# A nanobody against HopPmaJ, swap by swap

Our target was HopPmaJ, a type III effector from Pseudomonadota, and this sequence may represent just one domain of it: MQRQIKTGKVSAKMTLEQFLKQLASAPNSIEFKQVIELIEQHYEYTPSSFRNGPEVYNEAGTNEGSCKIFAFAQHEGLSQNDTLACFGAFYREEVLEQPDANNHGNIRAFIQYGWNGIKFDRAALIKK

We started from this nanobody: EVQLVESGGGLVQAGGSLRLSCVASGITLDDLPLAWYRQPPGNERDWVATIAPGYTVYADSVKGRFTVSRDNAKNTLYLQMNSLEPEDTATYYCWDLNNRIWGQGTLVTVSS

This is the structural model for those sequences.
């Protein structure tokens, strides 16, 4: 393991364990693109449809960032709050600084309904 | 049903301090995202601050002067307002992001 690090070029890649520690200790530092890249590194993605609360339904191949994050967070057993942090600035800035707006429907539905509202029609992620 | 009731408003001199409360009934606030807004006389409601688990965010006009907090045991959201200025004069409202409801508001008047 240490030998492989020294023989390869330094990568900006983050292990799943390092990410989960960052998420727990510094959720304000999480970036959306960081999470998507982490998911793509560790999981194989299949577009899947899913429901988010009673009023938001996502067809397979739409809202793929949300699809990936919810599937990842479900697989890793993340809390509602840790899952919201995975949306990065979309959550902490665009939603929390505009609380009464109607954008980011998947984030806002998940705030309201939490994990009880998430239903996938098939698995979106399979761990590599 | 679900209600939010703001209180603590009043007349205060510039440079003074005031603490607003927003008490919820019919729901448990717990760790739900909650916000403060204000509506100056004759103007639109402006966002002031939001509190959510792990996050407190403020409008630029109030950063460093206002502090949002919550007491889940009392089912209450607070807004501590320091170094008040006449432009802080407004009716202050709390907003529940989850249920998308407003309180009735509490008037703050800052005199020069």
């Amino acid at each position: 393991m240490q030998r492989q690090i020294k023989t390869g070029k330094v990568s900006a890649k983050m292990t799943l364990e390092q990410f989960l520690k960052q998420l727990a200790s510094a959720p304000n530092s999480i970036e959306f693109k960081q999470v998507i890249e982490l998911i793509e590194q560790h999981y194989e993605y299949t577009p899947s449809s899913f429901r988010n609360g009673p009023e938001v339904y996502n067809e397979a191949g739409t809202n793929e960032g949300s699809c990936k994050i919810f599937a990842f967070a479900q697989h890793e057993g993340l809390s509602q709050n840790d899952t919201l942090a995975c949306f990065g600035a979309f959550y902490r800035e665009e939603v929390l600084e505009q609380p009464d707006a109607n954008n980011h429907g998947n984030i806002r539905a998940f705030i309201q309904y939490g994990w009880n509202g998430i239903k996938f029609d098939r698995a979106a992620l399979i761990k590599k | 049903e679900v209600q939010l009731v703001e209180s603590g408003g009043g007349l205060v001199q510039a440079g003074g301090s005031l603490r607003l409360s927003c008490v919820a009934s019919g729901i448990t606030l717990d760790d739900l995202p909650l916000a403060w807004y204000r509506q100056p006389p004759g103007n639109e409601r402006d966002w002031v601050a939001t509190i959510a688990p792990g996050y407190t965010v403020y409008a630029d006009s109030v950063k460093g002067r206002f502090t949002v907090s919550r007491d889940n045991a009392k089912n209450t959201l607070y807004l501590q307002m320091n170094s008040l200025e006449p432009e802080d004069t407004a009716t202050y409202y709390c907003w529940d992001l989850n249920n998308r409801i407003w309180g009735q508001g509490t008037l703050v008047t800052v005199s020069s």

The site on the target combined helical residues, including N28, N81, R92, L96, E97, I111 and Q112, with a loop carrying P99 and D100. Numbering runs sequentially along each chain and follows no antibody scheme. Nothing here was measured: every structure and every effect on binding was predicted.

Each trial made two swaps in the best binder so far, which I'll call the template.

## The CDR1 and CDR2 loops

Trial 1 swapped P to V at position 33 and P to G at position 53, giving a binder expected to hold the target more avidly than the starting design. The side chain at 33 moved from the target's I111 to its L96, while glycine gave up the contact with target N81. Binder N98 also shifted its hydrogen bond from target Q112 to the backbone of I111. Removing prolines may have let the loops settle differently. Both swaps entered the template.

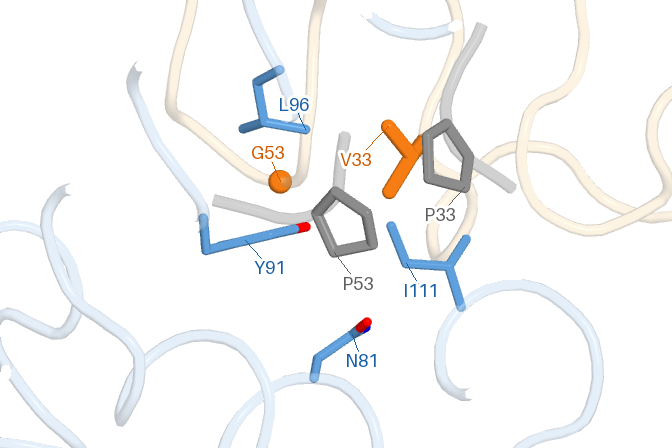
P to V at position 33 and P to G at position 53, with old side chains gray, new ones orange, and target N81, Y91, L96 and I111 blue. In every panel, a dashed line is a polar contact in that particular model; the text follows the consensus of the predictions, so the two can differ.

In trial 2, with Y to V at position 55 and L to F at position 97, predicted binding was reduced. The tyrosine had lain against target N28, R92 and L96, whereas valine reached only P27. Phenylalanine added contacts with target V95 and L96, but binder Y37 lost its hydrogen bonds to target D100. The losses apparently outweighed the gains, and the template stayed.

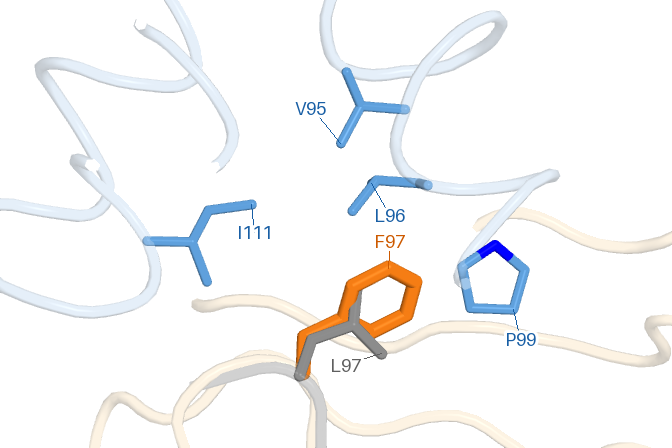
L to F at position 97, with target V95, L96, P99 and I111.

Trial 3, L to N at position 32 and V to H at position 57, likely made a looser binder than the template. Position 32 had no steady contact either way. Histidine kept valine's contacts with target L96 and E97 and added hydrogen bonds to E97 and the R92 backbone, so the contacts alone did not explain the setback.

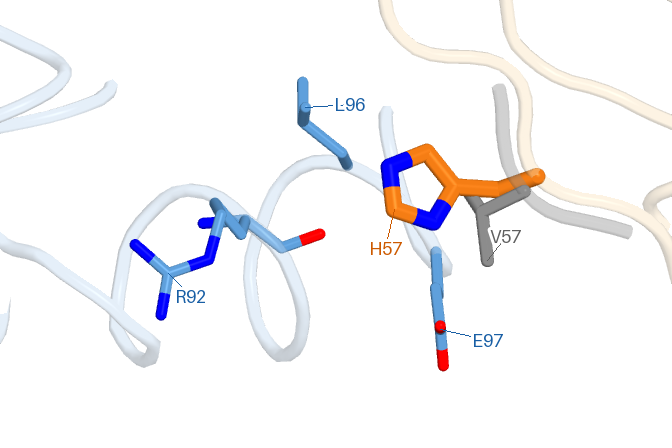
V to H at position 57, with target R92, L96 and E97.

## Around the target's L96

Trial 4 brought T to L at position 50 and Y to F at position 55, and the target was predicted to be held far more weakly. Threonine had hydrogen-bonded to the backbone of target L96. Leucine touched L96 and P99 but had no hydroxyl to make that bond. Phenylalanine kept the tyrosine's neighbours, while binder Y37 lost its bond to the target's D100 backbone. I suspect position 50, though the pairing leaves that unproven.

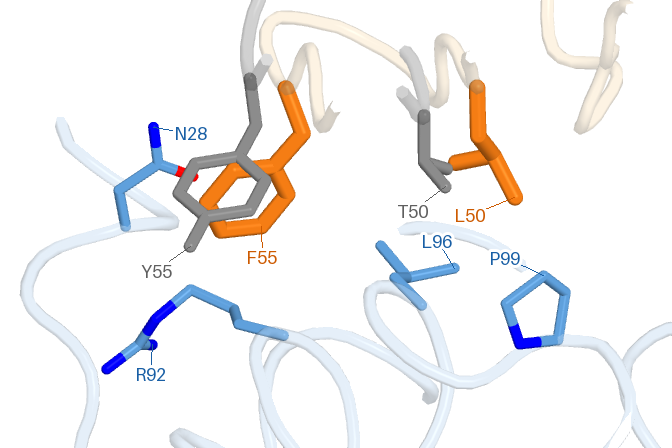
T to L at position 50 and Y to F at position 55, with target N28, R92, L96 and P99.

The binder in trial 5, with T to F at position 50 and Y to F at position 55, was expected to bind far less avidly than the template. No reliable arrangement of the complex emerged. A ring at 50 may simply have been too large for the space beside target L96.

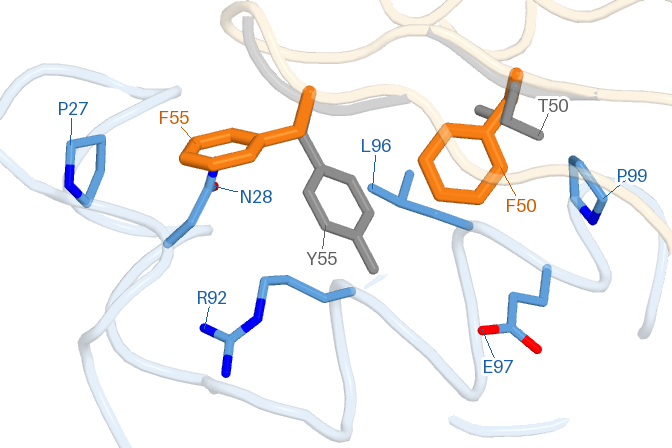
T to F at position 50 and Y to F at position 55, laid onto the earlier pose near target N28, R92, L96 and P99.

With Y to K at position 55 and N to R at position 98, in trial 6, modelled binding fell sharply. Lysine hydrogen-bonded to target N28 but lost the ring's contacts with R92 and L96. Residue 98 left target I111 for Q112. A flexible, charged chain seemed a poor substitute for a broad aromatic face.

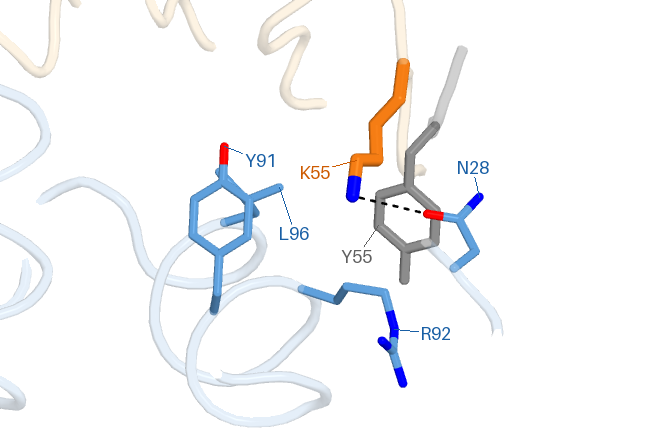
Y to K at position 55, with target N28, Y91, R92 and L96.

Trial 7, D to E at position 31 and Y to R at position 55, likely made a much looser binder. Residue 31 lost its backbone hydrogen bond to target N81. Arginine reached the same three target residues as tyrosine, but it set a positive charge beside target R92, where repulsion was plausible.

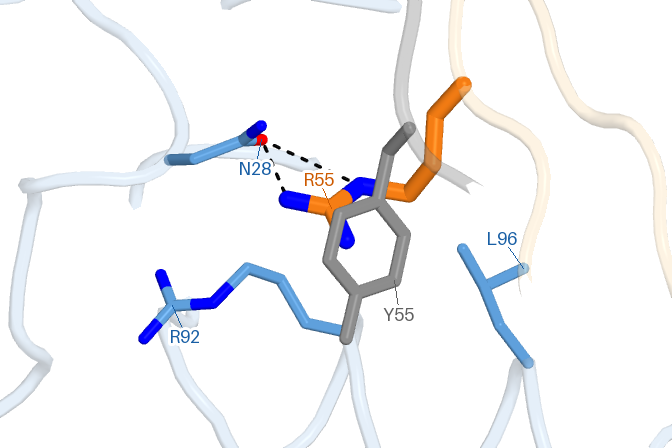
Y to R at position 55, with target N28, R92 and L96.

## Across CDR2 and CDR3

Had we adopted trial 8, T to L at position 50 and L to V at position 97, the target would have been held far more weakly, by prediction. The binder could not be placed with confidence. One swap removed the hydroxyl that bonded to target L96, and the other shortened a side chain that had spanned target P99 and I111.

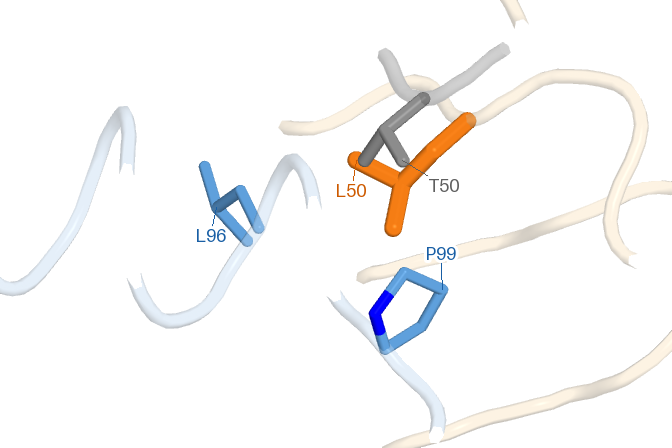
T to L at position 50, with target L96 and P99.

Trial 9's binder, with L to I at position 97 and R to G at position 100, was expected to bind much less avidly. Its placement was also uncertain. Isoleucine branches closer to the backbone than leucine and may have fitted poorly against target P99, while glycine removed the side chain that had rested on target Q112.

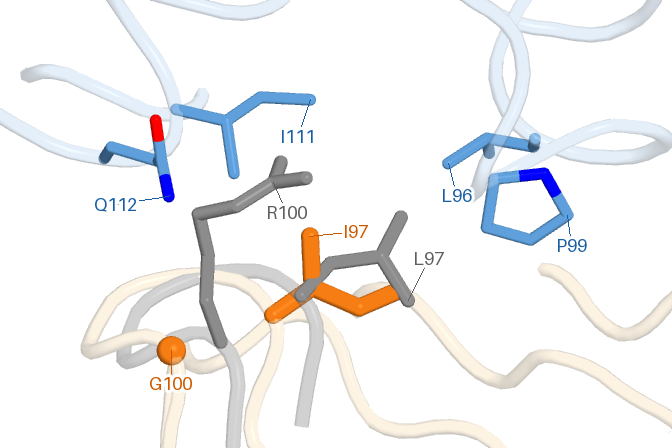
L to I at position 97 and R to G at position 100, with target L96, P99, I111 and Q112.

In trial 10, with Y to Q at position 55 and L to I at position 97, computed binding was greatly reduced. There was no dependable complex to inspect. I can only infer that losing the ring over target L96, reshaping the contact with P99, or both, cost too much.

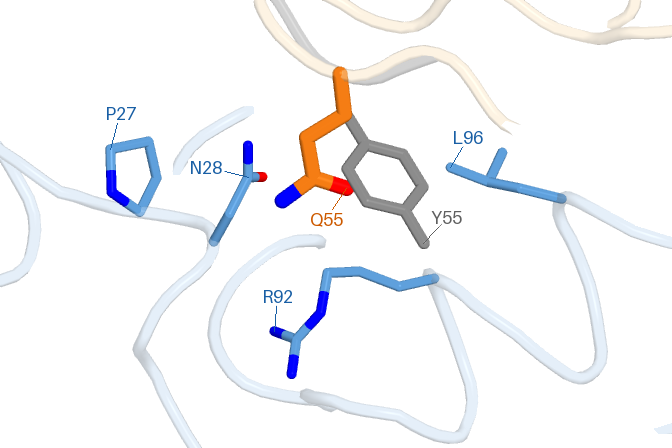
Y to Q at position 55, laid onto the earlier pose near target P27, N28, R92 and L96.

Trial 11, A to S at position 52 and Y to T at position 55, gave a far looser binder in the prediction. Serine kept alanine's contact with target L96 and added a hydrogen bond to Y91. Threonine, however, only grazed target N28 and L96, suggesting that a hydroxyl without the ring's reach was not enough.

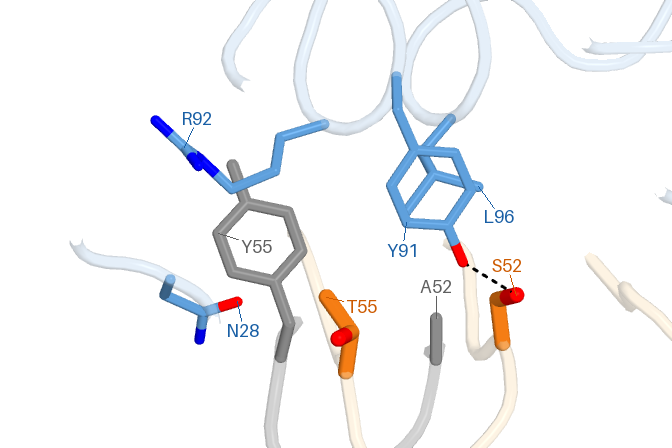
A to S at position 52 and Y to T at position 55, with target N28, Y91, R92 and L96.

Trial 12 paired L to V at position 97 with R to Y at position 100, and the predicted hold was far weaker. The old residues had touched target P99, I111 and Q112, and the new ones could not be reliably located. Every variant with valine or isoleucine at 97 had this problem. The template was still the one from trial 1.

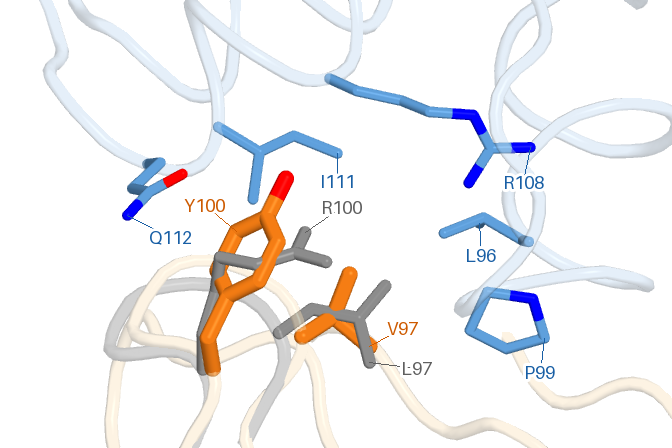
L to V at position 97 and R to Y at position 100, laid onto the earlier pose near target P99, R108, I111 and Q112.

## From the target's N81 to its L96

The binder in trial 13, with D to E at position 30 and G to P at position 53, was expected to bind more avidly than the template. Position 30 made no lasting contact before or after, while the restored proline again met target N81. Proline may also have stiffened CDR2, which hints that glycine had been a passenger in trial 1. This design became the template.

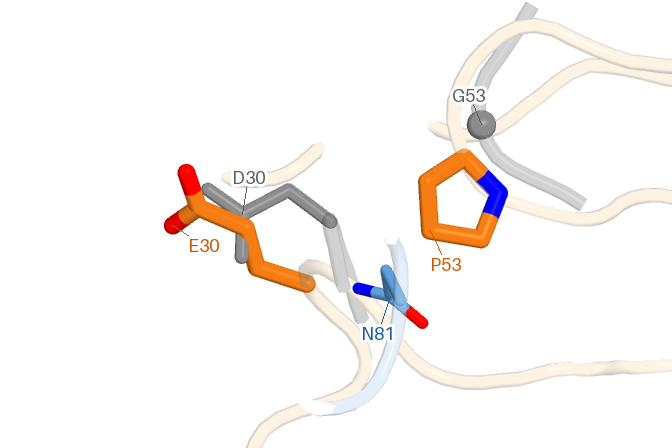
D to E at position 30 and G to P at position 53, with target N81.

With T to E at position 50 and R to Y at position 100, in trial 14, predicted binding dropped steeply. No trustworthy complex emerged. Glutamate normally cannot donate a hydrogen bond, so it probably suited the backbone of target L96 poorly, though replacing the arginine beside target Q112 could also have mattered.

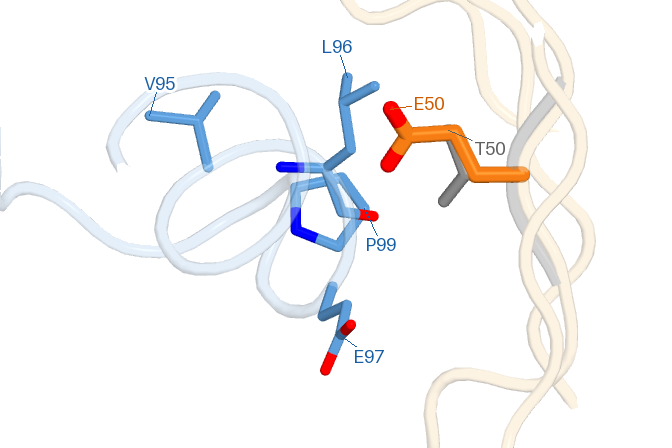
T to E at position 50, laid onto the earlier pose near target V95, L96, E97 and P99.

Trial 15, E to D at position 30 and V to H at position 57, likely made the binder much looser. Position 30 still had no steady partner, and histidine again added hydrogen bonds to target R92 and E97. Perhaps those bonds did not repay the cost of stripping water from polar groups, but the contacts offered no clear answer.

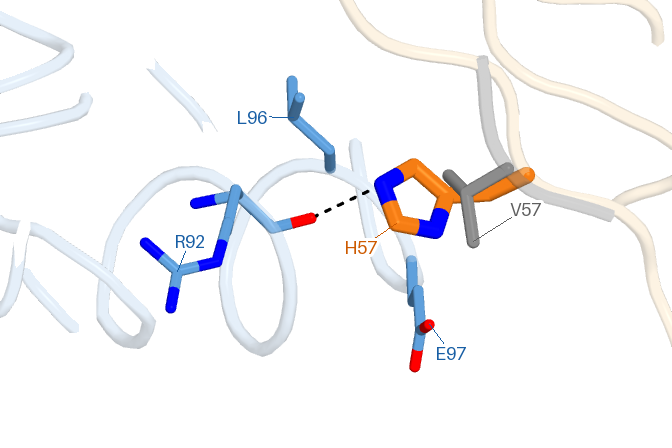
V to H at position 57, with target R92, L96 and E97.

Had trial 16 been adopted, with T to W at position 50 and P to V at position 53, we would have expected a far weaker hold. The binder found no convincing position. Tryptophan probably crowded target L96, and the fate of the contact between position 53 and target N81 was unknown.

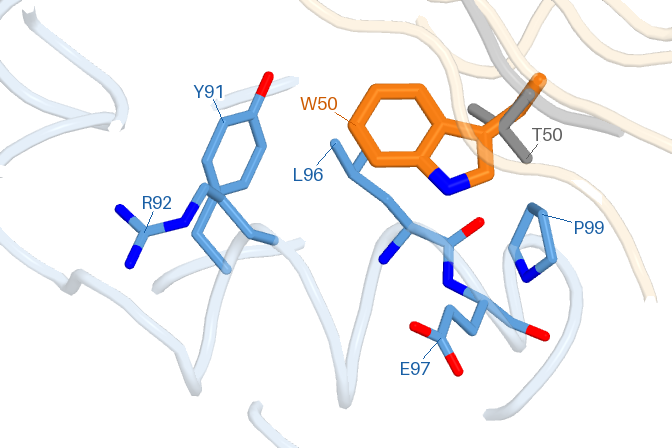
T to W at position 50, laid onto the earlier pose near target Y91, R92, L96, E97 and P99.

Trial 17's binder, with T to M at position 50 and P to Y at position 53, was predicted to bind far less avidly. Tyrosine kept the contact with target N81. Methionine touched target L96 and P99 without threonine's hydrogen bond, and binder A35 and L97 both came away from P99. Extra bulk at 50 may have propped the interface open.

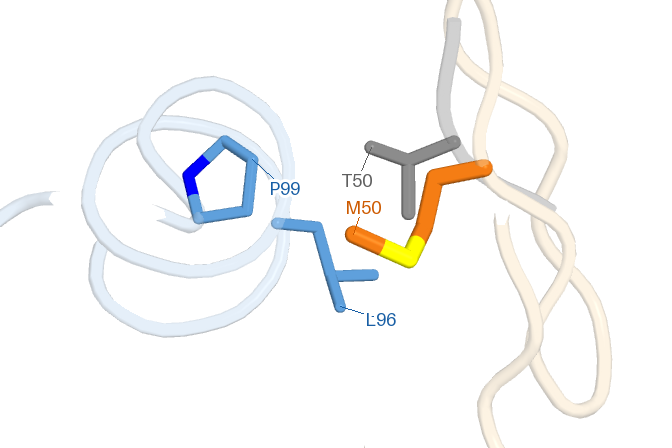
T to M at position 50, with target L96 and P99.

## Near the target's Y91 and P99

In trial 18, with L to K at position 32 and V to G at position 33, predicted binding was enhanced. Position 32 had no steady contact in either form, and valine had by then only brushed target Y91 and L96. Glycine made no stable contact itself, but binder Y55 gained target P27 and Y91, and binder W95 gained target D100. Trimming position 33 may have let its neighbours sit closer, although neither swap was tested alone. Both entered the template.

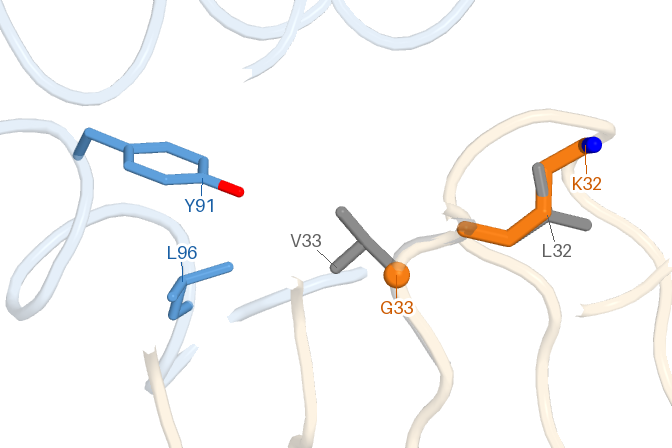
L to K at position 32 and V to G at position 33, with target Y91 and L96.

Trial 19, P to L at position 53 and L to F at position 97, likely made a far looser binder. Residue 53 added a backbone hydrogen bond to target N81, and phenylalanine reached target I111 as well as P99. Yet binder A52, G54 and V57 lost their respective contacts with target L96, N28 and E97. The local gains seemed to come at the expense of CDR2's fit, and the template stayed.

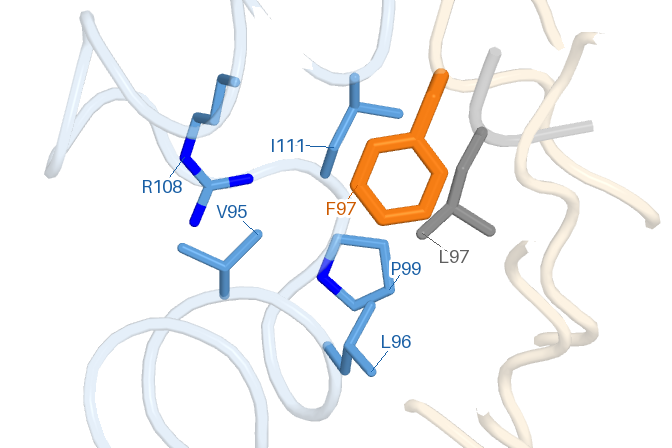
L to F at position 97, with target V95, L96, P99, R108 and I111.

## The whole interface

The best design came from trial 18 and was predicted to bind far better than the start. Its net swaps were D to E at position 30, L to K at position 32 and P to G at position 33.

Here is its sequence: EVQLVESGGGLVQAGGSLRLSCVASGITLEDKGLAWYRQPPGNERDWVATIAPGYTVYADSVKGRFTVSRDNAKNTLYLQMNSLEPEDTATYYCWDLNNRIWGQGTLVTVSS

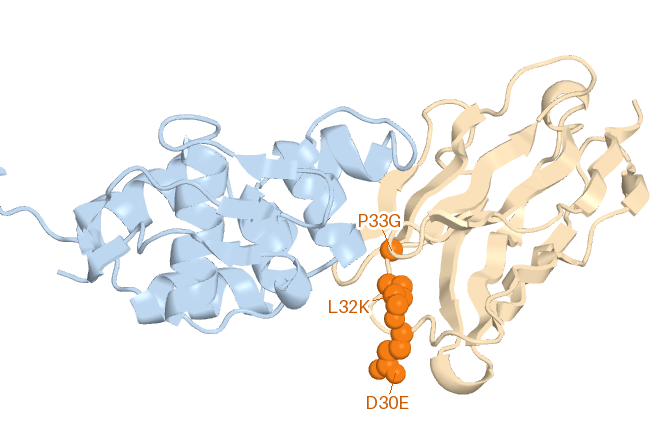
The final complex, with the target pale blue, the binder pale orange and the side chains that differ from the start as orange spheres.

So what did this target want? The predictions favored a binder that enclosed the target's L96 and P99. Binder T50, A52, Y55 and V57 surrounded the first, and binder A35, Y37, W47 and L97 met the second. Binder Y37 also hydrogen-bonded to target D100, while binder P53, N98 and R100 covered target N81, I111 and Q112.

Because swaps came in pairs, the preferences at single positions remain inferences. The predictions favored a small hydrogen-bonding threonine at 50, tyrosine's broad ring at 55, a compact valine at 57, leucine at 97 and proline at 53. They disfavored bulk or charge at 50, short or positive side chains at 55, histidine at 57, and beta-branched or aromatic residues at 97, even where these added contacts. The lasting changes lay in CDR1, at positions with no steady target contact in the final design, where a small residue at 33 may have given the rest of the interface room to settle.